# Mutations at the interface between a minibinder and an XRE family regulator

## The starting design

The starting design was a 93-residue minibinder modelled against an XRE family transcriptional regulator from Burkholderiaceae.

Target sequence, possibly a single domain of the protein: MKDDLLTHNEVTELRRQALGRLIDLHGQAEVARRMKRVPQQINDMARSKSFGEKVALEFERAWRESTNGEVIDLLAPRPRVEQTSAPAGWERLDGLGRAKVEAYISGLLAQSAPHPAPAEDDDRPFGD

Starting binder sequence: SEEDLRRAQIYVNDGNVFLEMLREMVRKGTIVSEDDIEFARNMIDDYERKLKRLAERNPEEEFKELYKEFEKIKKEMEKALRELERERRRRSR

Backbone model:
């Protein structure tokens, strides 16, 4: 039975599994594009090769940059025991992060794709 | 089903992303190993099989259209792979 402490092997396996889930969700080439790696490397890391803390942080940063701020955890991913997961990170978000989540939910409920940001003009909301 | 349609769209989208990566490698003259080429061919075959199975299982026209779209992408990926293999052999001499 696994304990509170994670061995090196357990962390390595959790990282592999977390990467595998991203591949299942997004596609192997898309994950590689977001991680700025070739698909063969991503496949190897999800199957047989390990990656350490430095690479995990690089992947997290690259993902955030390529997805407009989406956060993933590859450094210390949680075991795959899935529960009815509310957004577990809600309490860790600051006010800006929470506002972004709420705006995203509102956009989905309106059934609209986010528009590209319009070109900003000197257009005061109310010029009276 | 809707889940099947989502999966089929992922395979086609991922094929397009991979094709763009292969074309970039060709433009840059990237040297790839034989293992890299075999990996790419296996990925193409795997996605093709999955898309074919989804199209057989689902009567909606969208699945046949996605399968046909992937077949076009596959042809372009195989073309790019042949160019990469040609370059690999040139550098190996």

The binder rested two helices on a mostly helical patch of the target. Along helix 1, I10 lay against target L25, while D14 covered target G27, Q28 and A29 and hydrogen-bonded to the backbone of target Q28, A29 and E30. V17, F18 and M21 clustered around target A29. V17 also reached target R33, F18 reached target P39, and M21 reached both, as well as target A32. From helix 2, F39 sat against target Q28, P39, Q40 and N43.

Nothing was measured in the laboratory: structures and outcomes alike were computed. Each mutant was built from, and compared with, the best design so far, called the incumbent.

## The surface around target A29 and P39

The D36Y mutant came out far behind the starting design in the prediction. D36, on helix 2, had only grazed target Q40, yet with tyrosine there the binder could not be placed reliably. So light a contact explained little, though a bulky ring may have been hard to accommodate at this edge.

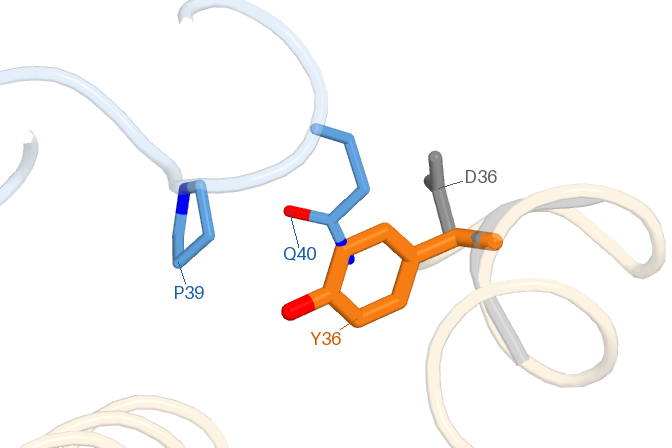
D36Y beside target P39 and Q40, with the old side chain gray, the new one orange and target residues blue. These views use one predicted model apiece and draw its polar contacts as dashes; some don't hold up in repeat predictions, and the text doesn't count them.

With M21Q and M43W together, predicted binding was much weaker, and no dependable binding mode emerged. M21 had spanned target A29, A32, R33 and P39, while binder M43, on helix 2, had brushed target Q28 and A29. Glutamine brought a polar amide to a largely nonpolar contact and tryptophan added considerable bulk, so either could have been responsible.

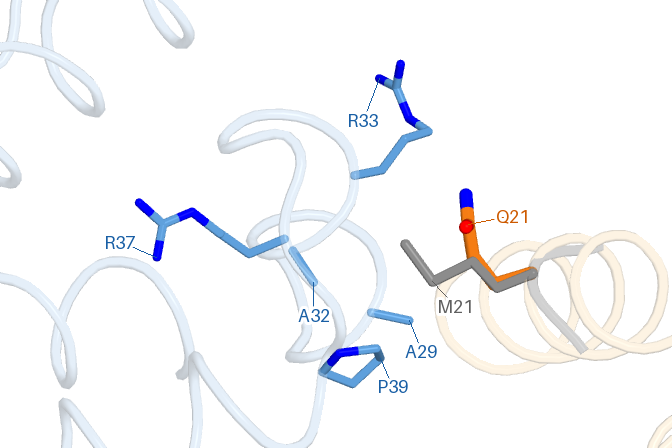
M21Q with target A29, A32, R33, R37 and P39.

F39N caused the modelled interface to deteriorate sharply. The phenylalanine had rested on target Q28, P39, Q40 and N43, and its replacement left the binder's position uncertain. An aromatic face can pack against a proline ring and the flanks of amide side chains, a surface that the small, polar asparagine probably could not cover.

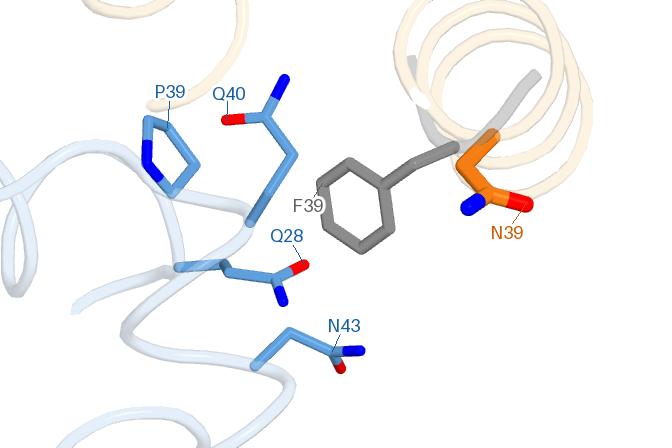
F39N among target Q28, P39, Q40 and N43.

D14F also fell far behind in the prediction, yielding no trustworthy complex. The aspartate had hydrogen-bonded to the backbone of target Q28, A29 and E30, where a helix begins after the loop residue G27. Backbone NH groups in a first helical turn lack partners within the helix and suit a carboxylate. Phenylalanine cannot accept such bonds, which likely accounted for the loss.

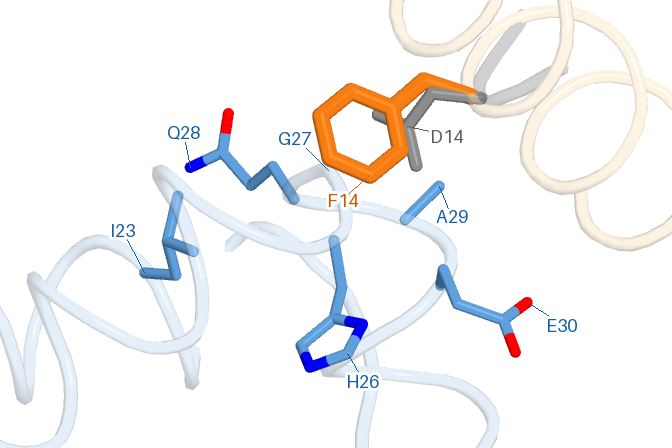
D14F with target I23, H26, G27, Q28, A29 and E30.

F18L made predicted binding much stronger, and this mutant became the incumbent. F18 had pressed on target A29 and P39, whereas leucine only skimmed them. Elsewhere, V17 gained contact with target E30 and binder M43 settled against target Q28, although M21 lost target A32 and R33. The smaller side chain may have let the helices seat better, but these mixed changes did not fully explain so large a gain.

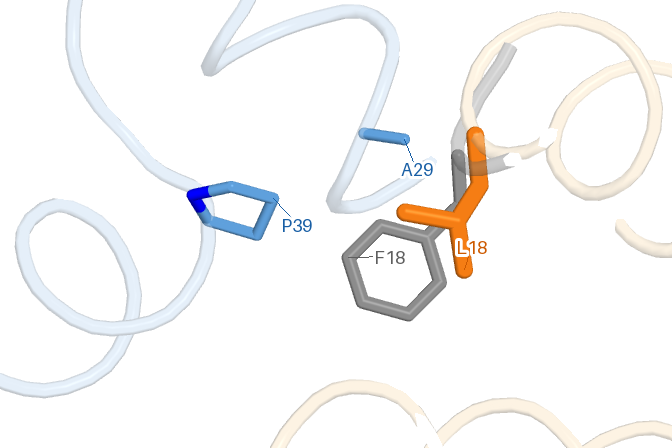
F18L next to target A29 and P39.

## The start of helix 1 and the central patch

Adding R6A and I10V to the F18L design left predicted binding essentially unchanged, and neither was kept. Binder position 6 had no persistent target contact with either side chain. In the incumbent, I10 lightly touched target D24 through G27, and valine did the same for L25 through G27 in a shifted pose. Shortening so loose a contact apparently cost little.

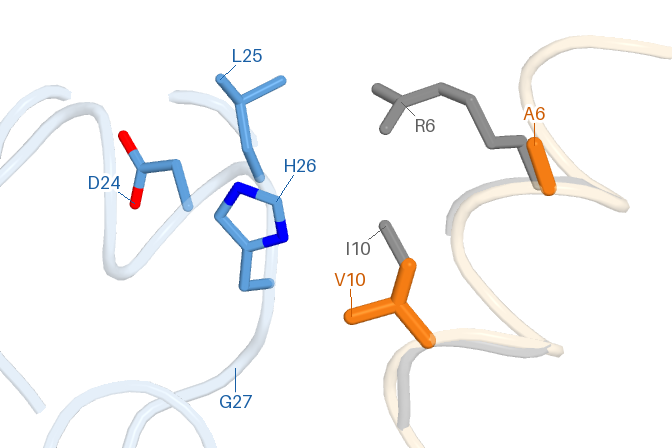
I10V and R6A, with target D24, L25, H26 and G27.

The mutant carrying V17S and F39Q came out far behind in the prediction and had no well-defined placement. V17 had packed against target A29, E30 and R33, and F39 against target Q28, P39, Q40 and N43. Both mutations made a hydrophobic contact residue polar, one on each helix, and this mutant could not separate their effects.

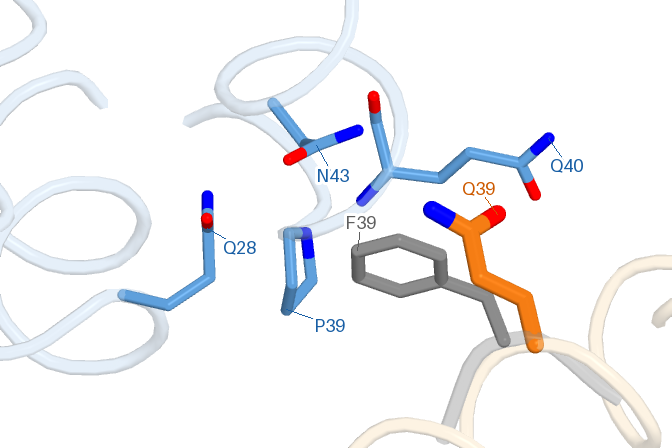
F39Q with target Q28, P39, Q40 and N43.

R6H finished level with the incumbent in the prediction and was not retained. Neither arginine nor histidine engaged the target consistently, suggesting that the long, positively charged side chain contributed little here.

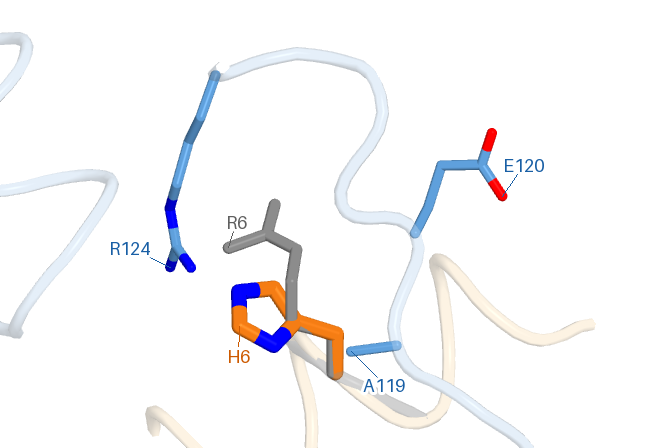
R6H with target A119, E120 and R124.

R6L likewise made no appreciable difference to the modelled interface and was set aside. The pose moved, but leucine found no lasting partner on the target. A hydrophobic side chain presumably offered no benefit where there was nothing to bury it against.

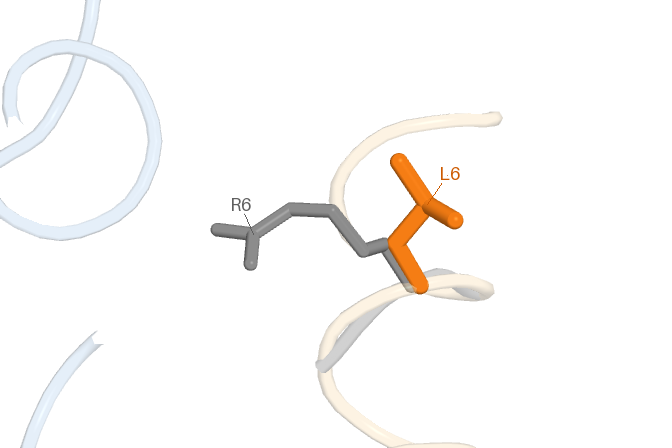
R6L, with no target residue close enough to be drawn.

## Around target Q28 and the neighboring turn

With F39L, predicted binding was far weaker, and the binder no longer adopted a credible pose. Leucine preserved the nonpolar character of the residue facing target Q28, P39, Q40 and N43, but it is smaller and branched. Hydrophobicity alone thus seemed insufficient, pointing to a need for the ring's breadth or flat shape.

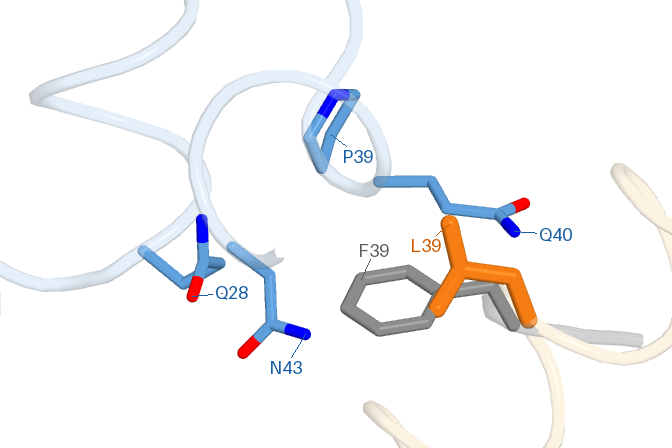
F39L among target Q28, P39, Q40 and N43.

Under D14E combined with M21S, the modelled interface deteriorated greatly. Glutamate kept the backbone hydrogen bonds to target Q28, A29 and E30 but no longer packed against Q28. Serine merely brushed target R33, where methionine had rested on target A29 and P39.

The pose shifted, bringing binder M25 and D36 onto target V38 and binder M43 onto target A29, while binder Y47 lost its hydrogen bond to the backbone of target Q28. The longer acid may have displaced the helix, or serine may have left too little packing. In either case, preserving the bonds at position 14 was not enough.

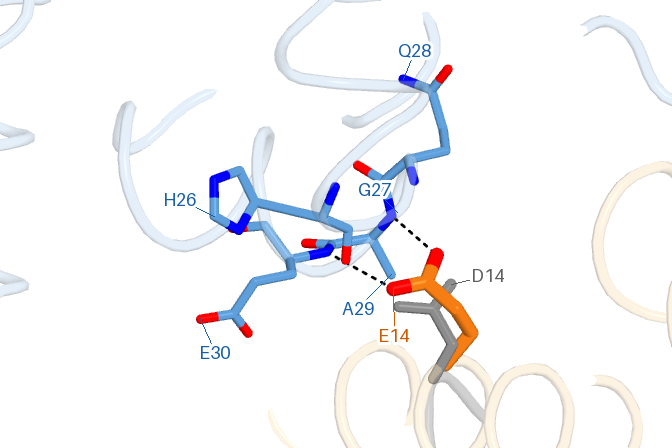
D14E with target H26, G27, Q28, A29 and E30.

F39Q on its own came out far behind in the prediction. With glutamine replacing the ring that had covered target Q28, P39, Q40 and N43, the complex could not be modelled with confidence. This mutation was therefore sufficient to account for the earlier V17S and F39Q result, leaving the effect of V17S unknown.

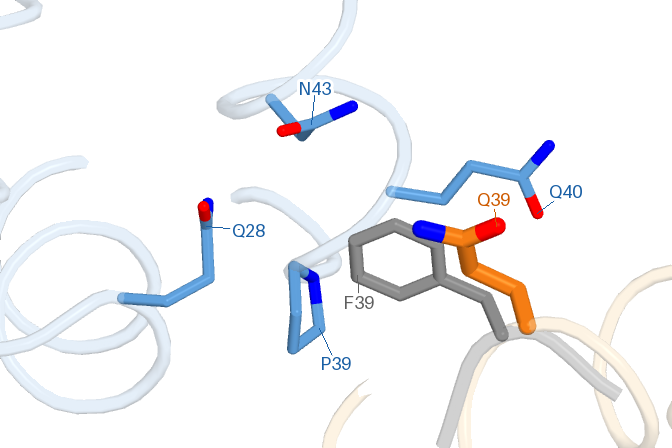
F39Q facing target Q28, P39, Q40 and N43.

The pair I10L and M43L came out ahead in the prediction and joined F18L in a new incumbent. L10 packed against target L25 and H26, where isoleucine had only skimmed the surface, and L43 maintained methionine's contact with target Q28. L18 also closed onto target A29, and M21 regained target A32. Leucine, which favors helices and branches farther from the backbone than isoleucine, may have improved the fit, but neither mutation was tested alone.

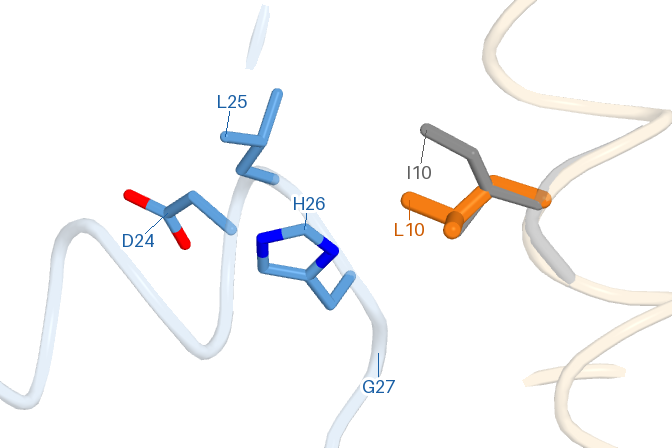
I10L beside target D24, L25, H26 and G27.

L43F, made in this new incumbent, weakened predicted binding severely. Binder L43 had rested on target Q28, and phenylalanine left no reliable arrangement of the two proteins. The site had accommodated methionine and leucine, so a rigid ring probably crowded it. The earlier mutant containing M43W was consistent with that reading, although it carried a second mutation.

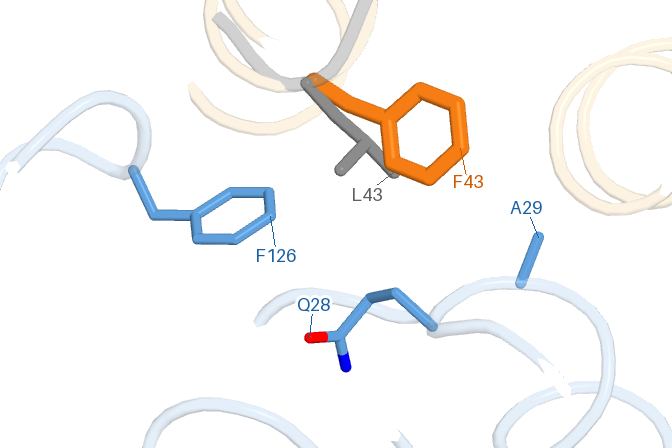
L43F with target Q28, A29 and F126.

## Along helix 2 and the middle of helix 1

For D36Y with D46N, the modelled interface deteriorated badly and the binder's placement became uncertain. In the incumbent, the backbone of D36 hydrogen-bonded to target Q40, while D46 had no regular target contact. Tyrosine was the likelier cause, given its effect alone in the starting design. It can form the same backbone bond in principle, so its bulk or the loss of charge may have mattered more.

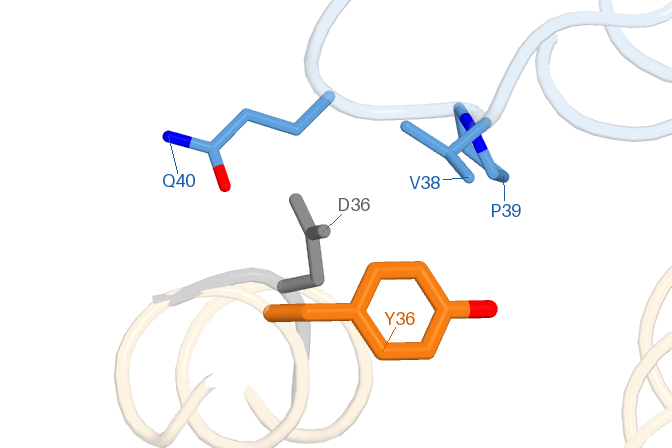
D36Y near target V38, P39 and Q40.

M21W together with R53N gave much weaker predicted binding. Methionine had spanned target A29, A32, R33 and P39, but tryptophan retained only P39. The pose shifted, and binder D36 lost its backbone bond to target Q40. Binder position 53, on helix 2, made no sustained target contact before or after. The contacts thus suggested that the rigid indole fitted poorly, although its effect was not isolated.

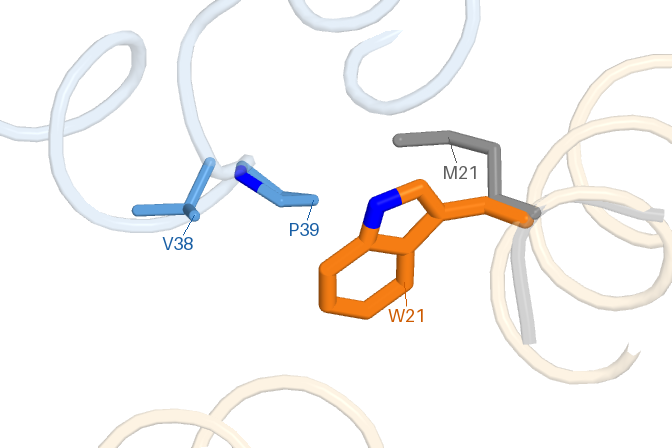
M21W with target V38 and P39.

L18V put the mutant far behind the incumbent in the prediction. Valine only grazed target A29, against which leucine had packed, and in the altered pose M21 lost target A29 and A32. Position 18 appeared to need an intermediate size. Phenylalanine was perhaps too large, while valine was shorter and, being branched next to the backbone, less suited to a helix.

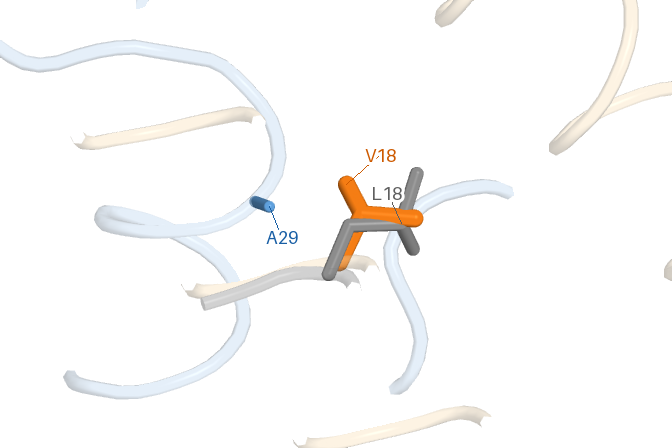
L18V next to target A29.

R53M left predicted binding about where it was and was not adopted. Neither side chain held a stable contact with the target, so removing this charge appeared to matter little.

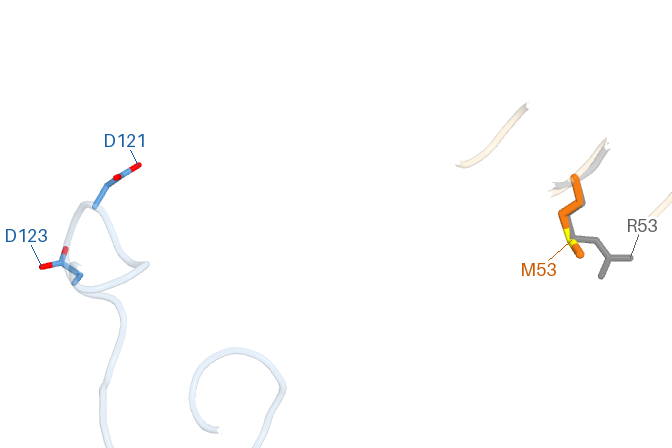
R53M with target D121 and D123.

## The final design

The best design overall carried I10L, F18L and M43L. It came out far ahead of the starting design in the prediction, with a confidently modelled interface.

Final binder sequence: SEEDLRRAQLYVNDGNVLLEMLREMVRKGTIVSEDDIEFARNLIDDYERKLKRLAERNPEEEFKELYKEFEKIKKEMEKALRELERERRRRSR

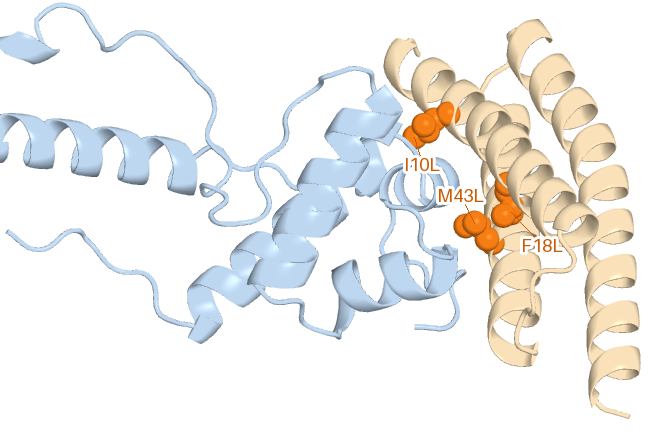
The final complex, with the target pale blue, the binder pale orange and the side chains that differ from the start as orange spheres.

## What the predictions favored for this target

The predictions favored a carboxylate against the target's Q28 to E30 backbone, surrounded by closely sized hydrophobic side chains. On helix 1, this meant aspartate at 14, leucine at 18 against target A29, and flexible methionine at 21 across target A29, A32, R33 and P39. V17 and L10 extended the packing toward target R33 and L25, respectively. The evidence for positions 10, 17 and 21 came only from paired mutations.

On helix 2, the predictions favored phenylalanine at 39 over target Q28, P39, Q40 and N43, and an aliphatic side chain such as leucine at 43 against target Q28. Hydrogen bonds from the D36 backbone to target Q40 and from Y47 to the target Q28 backbone completed the interface.

The predictions disfavored aromatic rings at binder positions 14, 36 and 43, phenylalanine or valine at 18, and leucine or an amide at 39. Every mutant that replaced M21 also fell far behind. Binder positions 6 and 53 made no consistent target contact and offered no predicted gain.